# Shaping a nanobody against nucleoid-associated protein EDM53_04745

The target, EDM53_04745 from Rickettsiales: MNINQIMKQASMLQNKMQEVQQRLDILDVTGTSGGGMVKATVSGKGEIKKISIDKSLVSSGDDIEILEDLIVTALKNAKSNADALVQEEMQTLGIPLEMMKLPI

The starting nanobody, numbered sequentially like the target: DVQLVESGGGLVQAGGSLRVSCAASGRTSSVKVMGWFRQAPGKEREFVAAISWNPVASYYADSVKGRFTISRDSAKNTVYLQMNSLKPEDTAVYYCAALRGLHPLLWDLEEGYDYWGQGTQVTVSS

Predicted structure:
């Protein structure tokens, strides 16, 4: 493969990466903890959007530290799910994850 | 070899709520995404919402965002569309669709889906 073909393929890959990144920004990815009683929503890129807490956790008077731990766990789970979604889409397209960091 | 059956459609007044559901049966192990499309009389079928199984991710058309919620029951291979603050413009036949594989770029493209249901009528009166 010559240098001109390499440059063409890099440009096509950058265009596909941009399309994937734009879609990832608008996806809602869910993570949970406490058997689903705490739910976190992030974008496909891991940007935090929302936390939802079951009223039973608040109205029961449970230890606040337990609730804080469940929130962190749900957020970590949501971010891990976002990373997995990115990874699967990149593998489907044959795009190495390093290429998402290329400057345009 | 995957069958999709919608239910829960009906007549509702503007401002009201309705929940439609879609049950998947048959060889569902490869189904990773289920979505809703709708078609009003004289118009093309348009995307409404989609949800994936693992990981759980969802995507909404701008026209329904904030009013509609897509959810799932993985034990029953069933997806739900909770439709709140309904408008006459939401009147349509609502179609359930299923996609093998995750493929987030295909979720709003009707030609990307492998299986389709027969549709359920939702009518919103003014």
């Amino acid at each position: 493969m010559n240098i001109n073909q390499i440059m063409k393929q890099a440009s096509m890959l950058q265009n596909k990466m941009q399309e994937v990144q734009q879609r990832l920004d608008i996806l809602d990815v869910t993570g949970t903890s406490g058997g689903g009683m705490v739910k976190a929503t992030v974008s496909g890129k891991g940007e935090i959007k929302k936390i939802s807490i079951d009223k039973s956790l608040v109205s029961s008077g449970d230890d606040i530290e337990i609730l804080e731990d469940l929130i962190v766990t749900a957020l970590k789970n949501a971010k891990s799910n976002a990373d997995a979604l990115v990874q699967e889409e990149m593998q489907t397209l044959g795009i190495p994850l390093e290429m998402m960091k290329l400057p345009i | 070899d995957v069958q999709l059956v919608e239910s829960g459609g009906g007549l509702v007044q503007a401002g009201g709520s309705l929940r439609v559901s879609c049950a998947a049966s048959g060889r569902t192990s490869s189904v990773k995404v289920m979505g809703w499309f709708r078609q009003a009389p004289g118009k093309e079928r348009e995307f409404v919402a989609a949800i994936s199984w693992n990981p759980v991710a969802s995507y909404y058309a701008d026209s329904v965002k904030g009013r509609f919620t897509i959810s799932r029951d993985s034990a029953k291979n069933t997806v739900y569309l909770q439709m709140n603050s309904l408008k006459p413009e939401d009147t349509a036949v609502y179609y359930c669709a299923a996609l093998r594989g995750l493929h987030p770029l295909l979720w709003d493209l009707e030609e990307g889906y492998d299986y389709w249901g027969q549709g359920t009528q939702v009518t919103v009166s003014s």

Every structure and binding effect described here comes from computation rather than experiment.

## CDR3 and the target's helices

Q: Should I expect Tyr59Ser + Pro104Gly to boost binding?

A: No, expect about the same. In CDR2, Ser59 loses the tyrosine's packing on target Arg23 and only grazes Ile26 and Leu27. In CDR3, Gly104 gives up proline's packing and moves its backbone hydrogen bond from target Arg23 to Glu89. Compensation may come from binder Leu105, which shifts onto target Leu24 and Leu27, and binder Lys32, which pairs with target Glu88. The starting nanobody remains the working design.

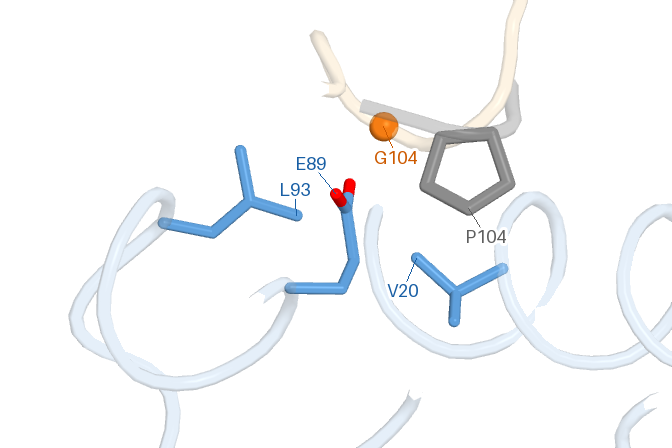
Pro104Gly near target Val20, Glu89 and Leu93, with the old binder laid onto the new pose, the old side chain gray, the new orange and the target blue. These views use one predicted model apiece and draw its polar contacts as dashes; the text goes by what most predictions agree on, which may be fewer bonds.

Q: Is Leu102Ile + Leu105Ile + Asp108Ala predicted to be a poorer binder than the working design?

A: Yes, poorer, and its pose is uncertain. Binder Leu102 rests on target Leu85 and Glu88, and Leu105 on target Val20 and Arg23. Isoleucine branches closer to the backbone and may fit these helical surfaces less well, while alanine cannot form Asp108's salt bridge with target Arg23.

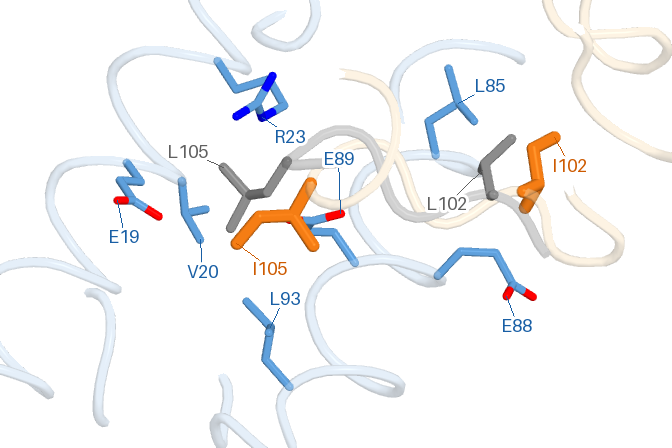
Leu105Ile and Leu102Ile near target Val20, Arg23, Leu85 and Glu88.

## CDR2 and the target's strand

Q: Would Ala57His + Ser58Asp + Leu105Gly be a predicted gain or loss?

A: A large loss, with no reliable placement on the target. Binder Ala57 touches target Val29, and Ser58 pairs backbone to backbone with target Asp28. An aspartate at 58 could repel Asp28, and Gly105 has no side chain to cover target Val20.

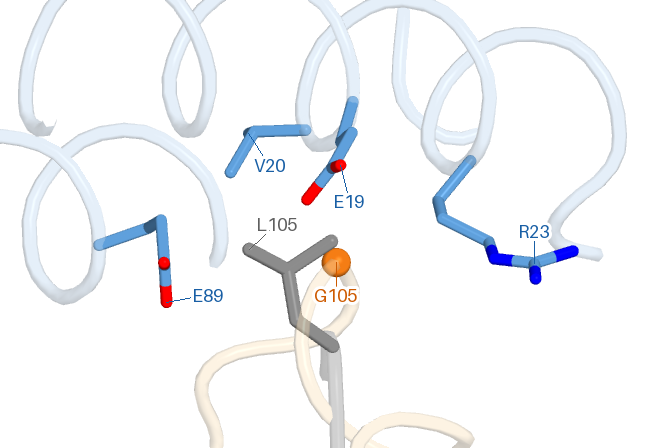
Leu105Gly near target Glu19, Val20, Arg23 and Glu89.

Q: If Val56Ala + Tyr59Glu + Leu105Tyr were made, would it be expected to lose its grip?

A: Yes, its predicted grip loosens, and the model cannot settle on a pose. Alanine trims binder Val56, which packs on target Thr30 beside a backbone hydrogen bond. Glu59 brings charge toward greasy target Ile26 and Leu27, and Tyr105 is bulkier than the leucine it replaces. Any of these could contribute.

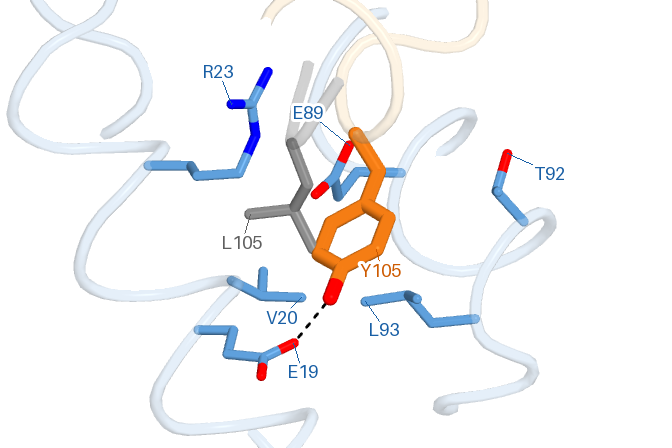
Leu105Tyr near target Glu19, Val20, Arg23 and Thr92.

Q: Should I expect Pro55Ile + Val56Ser + Ala57Met to strengthen binding?

A: No, expect a steep decline, with no trustworthy pose. These consecutive binder residues meet target Asn81 and Leu85 (Pro55), Thr30 (Val56) and Val29 (Ala57). Replacing them together may disturb the loop shape that lines CDR2 up with the target's strand.

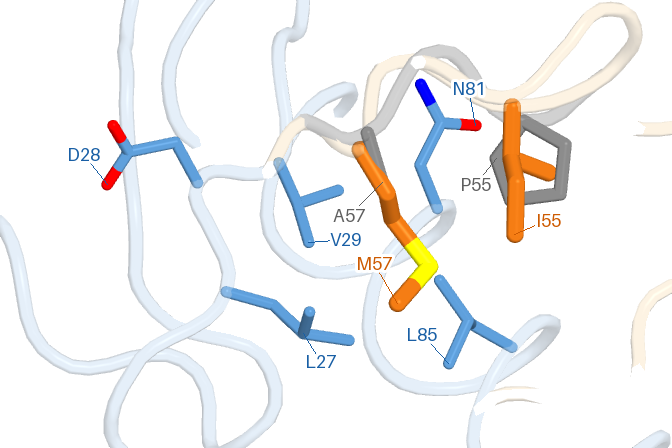
Ala57Met and Pro55Ile, laid onto the earlier pose, near target Val29, Asn81 and Leu85.

## Where both loops meet the target

Q: Is Ala57Tyr + Ser58Thr + Pro104Ile a poorer binder in the predictions?

A: No, it is predicted to bind far better and becomes the working design. Where alanine reached only target Val29, Tyr57 also covers Leu27, Asn81 and Leu85 and hydrogen-bonds to the Asn81 backbone. Thr58 keeps the pairing with target Asp28.

Ile104 packs on target Arg23, Leu24, Leu27 and Glu89. Unlike proline, it has a backbone NH, and its backbone now bonds to Glu89 as well as Arg23. Binder His103 also gains a backbone bond to target Glu89. Fuller coverage of the hydrophobic patch plausibly helps, though no single mutation can be credited.

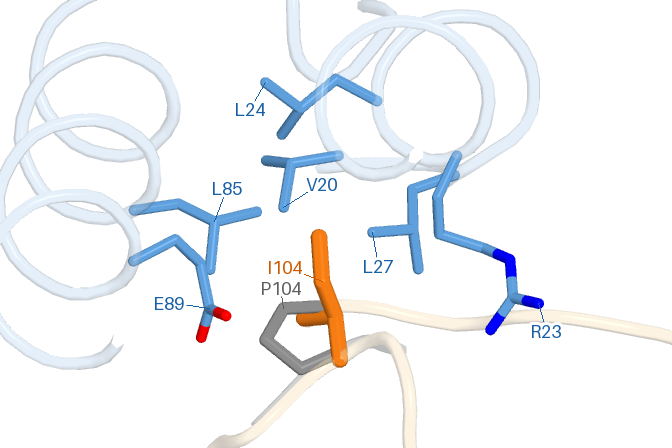
Pro104Ile among target Arg23, Leu24, Leu27, Leu85 and Glu89.

Q: Does the model make Thr58Val + Leu102His a gain or a loss?

A: A heavy loss, and the complex is too uncertain to read. Valine matches the shape of binder Thr58 but lacks its hydroxyl, which may matter beside polar target Asp28. His102 puts a polar ring where leucine lay against target Glu88.

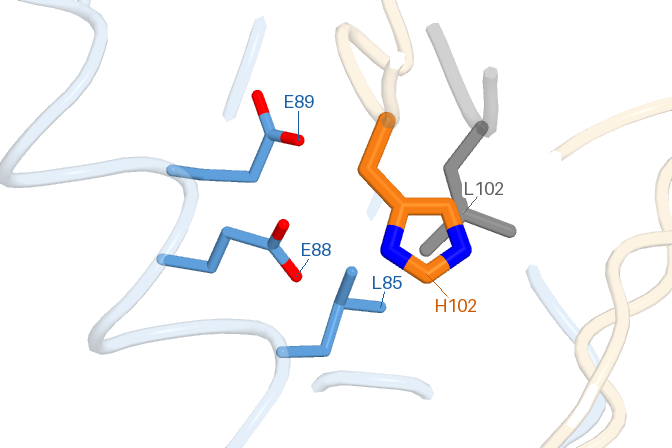
Leu102His near target Leu85, Glu88 and Glu89.

Q: Would Thr58Phe + His103Asn + Leu105Tyr loosen the modelled grip?

A: Yes, it is predicted to loosen sharply. Phe58 keeps the backbone pairing with target Asp28 and packs against it, while Tyr105 sits on target Glu19 and Val20 as leucine did. Asn103 still bonds to target Glu89 but misses Thr92, and binder Val56 stops packing on target Thr30. These modest changes do not explain so large a drop.

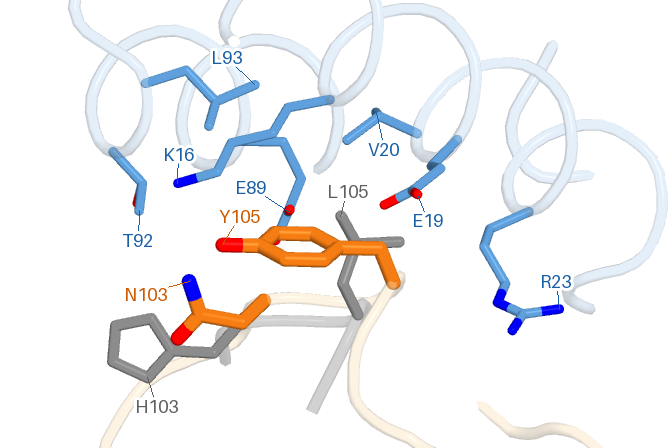
Leu105Tyr and His103Asn near target Glu19, Val20, Glu89 and Thr92.

Q: Should I expect a boost from Tyr57Gly + Tyr59Val + Ile104Thr?

A: No, expect much weaker binding, with no dependable pose. The binder loses the ring that spans target Leu27, Val29 and Leu85, and the one on Arg23 and Ile26. Thr104 also brings a hydroxyl toward target Leu24 and Leu27. Shrinking all three probably removes too much hydrophobic contact.

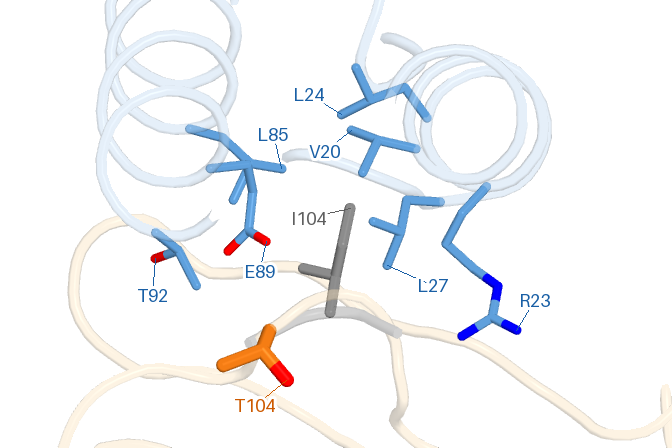
Ile104Thr, laid onto the earlier pose, near target Arg23, Leu24, Leu27 and Leu85.

Q: Is Pro55Ile + Leu102Pro + Asp108Ser computed to be a poorer binder?

A: Yes, poorer. Ile55 loses proline's contact with target Asn81, and Ser108 reduces the salt bridge with target Arg23 to a hydrogen bond. Pro102 still touches target Glu88, but binder His103 loses its backbone bond to Glu89 and Ile104 slides from target Leu27 to Leu85. The rigid proline may be reshaping CDR3.

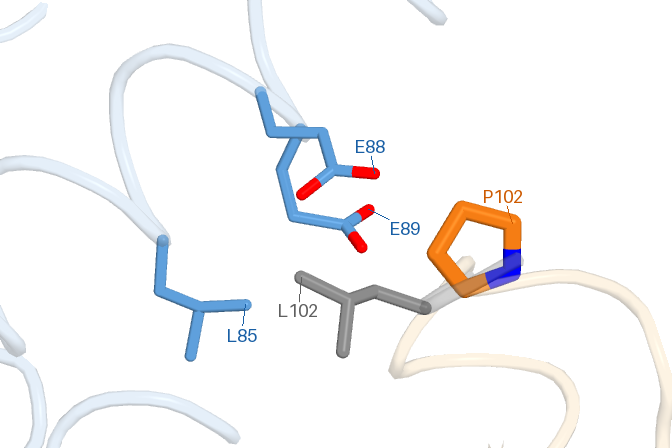
Leu102Pro near target Leu85, Glu88 and Glu89.

Q: Would Tyr57Ala + Leu102Gly + His103Ser count as a predicted gain or loss?

A: Neither, so the working design stands. Ala57 retains only the contact with target Val29, Gly102 hardly reaches the target, and Ser103 hydrogen-bonds to target Glu89. Binder Pro55 returns to target Leu85 and binder Lys32 pairs with target Glu88, perhaps making up the difference. Tyr57 is therefore dispensable in this combination.

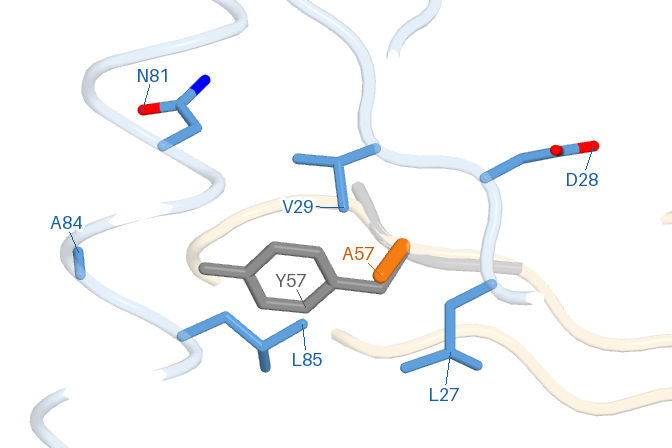
Tyr57Ala near target Leu27, Val29, Asn81 and Leu85.

Q: If Tyr57Ser + Thr58Leu + Ile104Phe were made, would its predicted hold slip?

A: Yes, it slips. Phe104 adds target Val20 and Leu85 to isoleucine's contacts, and Leu58 keeps the backbone pairing with target Asp28. However, Ser57 trades all the tyrosine's packing for a bond to the Asp28 backbone, and binder His103 loses its bond to target Glu89. A broader footprint at one position does not ensure a better design.

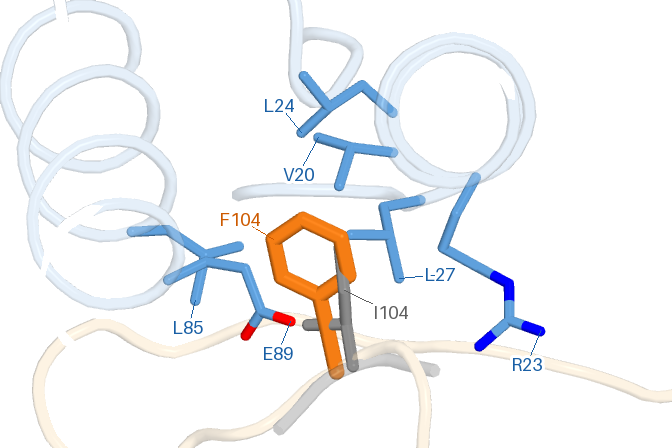
Ile104Phe among target Val20, Arg23, Leu24, Leu27 and Leu85.

Q: Should I expect Tyr57Gly + Thr58Ile + Leu102Arg to improve binding?

A: No, expect a severe decline, and no clear binding arrangement. Arg102 could in principle pair with target Glu88. But Gly57 leaves nothing to pack on target Val29, and Ile58 removes the hydroxyl beside target Asp28, which together may unsettle CDR2.

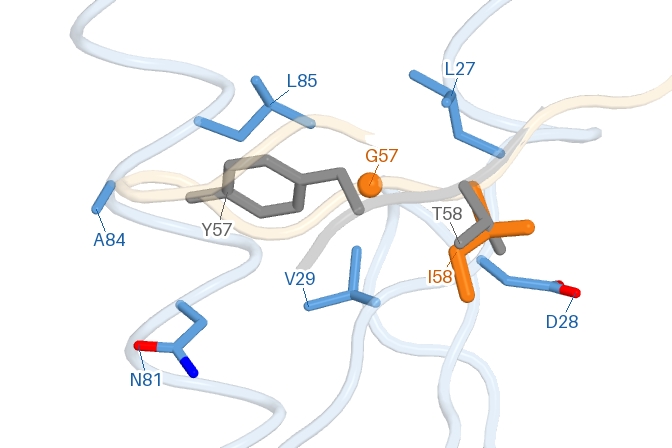
Tyr57Gly and Thr58Ile, laid onto the earlier pose, near target Leu27, Asp28, Val29 and Asn81.

## Around the rim of the interface

Q: Is Gly101Ser + Gly112Glu predicted to bind more poorly than the working design?

A: No, it is predicted to bind better and is carried forward. Neither CDR3 position steadily touches the target, before or after. Elsewhere, binder Tyr59 gains a hydrogen bond to target Arg23, Ile104 adds target Leu85, and His103 bonds to target Glu89 through its side chain instead of its backbone. Binder Leu102 eases off target Glu88. Replacing flexible glycines may steady the loop, but the contacts do not establish this.

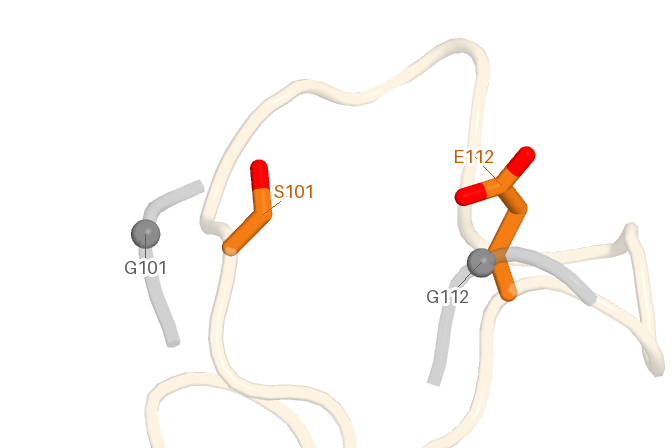
Gly101Ser and Gly112Glu, with no target residue close enough to draw.

Q: Would Pro55Gly + Tyr59Leu + Leu102Lys be a gain or a loss for predicted binding?

A: A gain, and it becomes the working design. Lys102 forms a salt bridge with target Glu88, which leucine only brushed. Leu59 gives up the hydrogen bond to target Arg23 but packs on Arg23, Ile26 and now Leu27. Gly55 leaves target Asn81, and binder Val56 takes over that contact. Both the charge pairing and the hydrophobic fit could contribute.

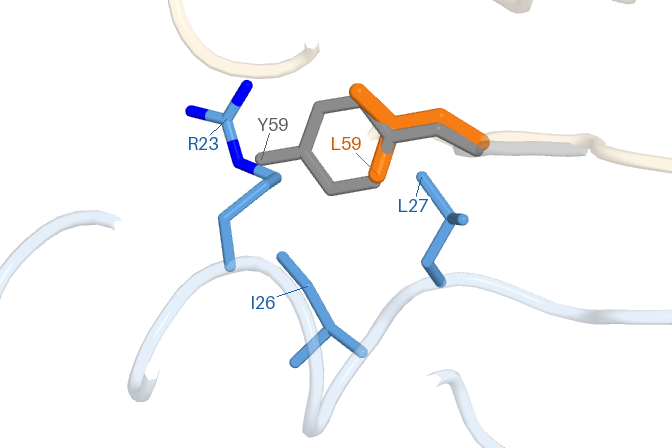
Tyr59Leu beside target Arg23, Ile26 and Leu27.

Q: Would Tyr57Arg + Leu59Phe be expected to lose hold of the target?

A: Yes, the predicted hold is far weaker, and the pose is in doubt. Arg57 brings charge to the greasy patch of target Leu27, Val29 and Leu85. That seems the likelier problem, since the ring of Phe59 resembles the tyrosine that earlier sat on target Arg23 and Ile26.

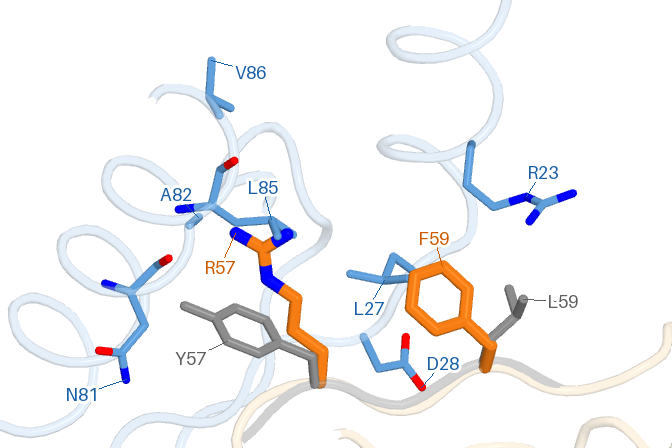
Tyr57Arg and Leu59Phe, laid onto the earlier pose, near target Arg23, Leu27, Asn81 and Leu85.

Q: Should I expect Lys102Leu + Asp108Ser to raise affinity?

A: No, expect little change, so the working design is kept. Leu102 drops the salt bridge with target Glu88 and only skims Leu85 and Glu89. Ser108 replaces the salt bridge to target Arg23 with a hydrogen bond. Neither charge pair appears essential, perhaps because water competes for such partners.

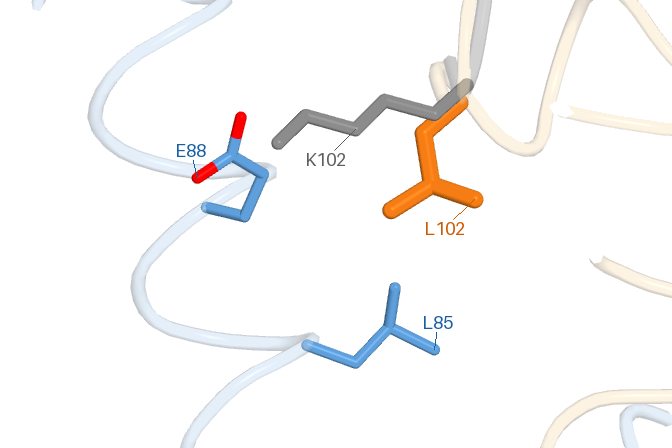
Lys102Leu near target Leu85 and Glu88.

Q: Is Thr58Val + Trp107Arg a poorer binder in the model?

A: Yes, far poorer. Val58 preserves the backbone pairing with target Asp28, but Arg107 abandons tryptophan's packing on target Leu27 and sits just within reach of the like-charged Arg23. Binder Leu59, Lys102 and His103 also lose their respective contacts with target Arg23, Glu88 and Glu89. Either mutation could be responsible, and Val58 also appeared in an earlier large loss.

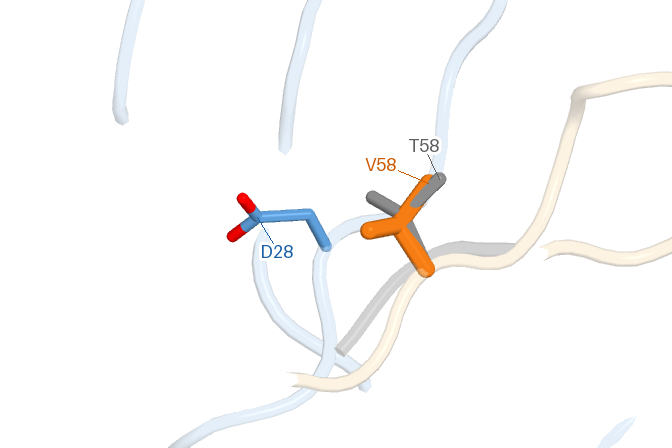
Thr58Val beside target Asp28.

## The whole interface

The best design carries Pro55Gly + Ala57Tyr + Ser58Thr + Tyr59Leu + Gly101Ser + Leu102Lys + Pro104Ile + Gly112Glu. It has a confidently modelled interface and is predicted to bind far better than the start.

Its sequence: DVQLVESGGGLVQAGGSLRVSCAASGRTSSVKVMGWFRQAPGKEREFVAAISWNGVYTLYADSVKGRFTISRDSAKNTVYLQMNSLKPEDTAVYYCAALRSKHILLWDLEEEYDYWGQGTQVTVSS

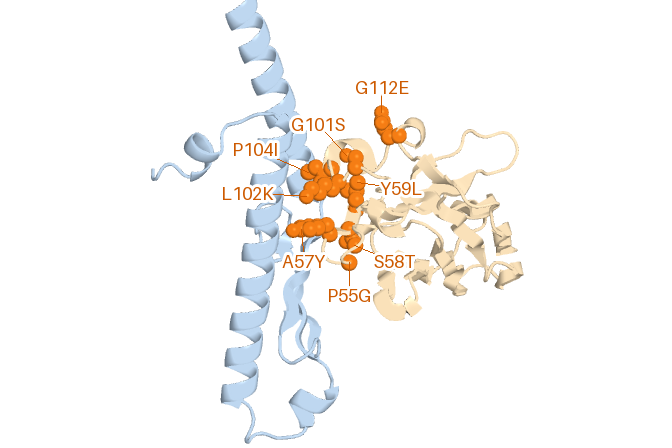
The final complex, with the target pale blue, the binder pale orange and side chains that differ from the start as orange spheres.

The predictions favor hydrophobic coverage around target Leu27, supplied by binder Tyr57, Leu59, Ile104 and Trp107, with Leu105 on target Val20. They also favor CDR2 pairing through its backbone at 56 and 58 with target Thr30 and Asp28. Serine or threonine seems to suit position 58, since every design with another residue there fares worse.

Around this core, binder Lys102, His103 and Asp108 complement target Glu88, Glu89 and Arg23, though each can be replaced in some combination without predicted cost. Ser101 and Glu112 are favored as a pair despite making no steady contact.

The predictions argue against glycine or arginine at binder position 57, arginine at 107, replacing Leu105, and shrinking the side chains at 57, 59 and 104 all at once. Because mutations always come in groups here, these preferences for individual positions remain inferences.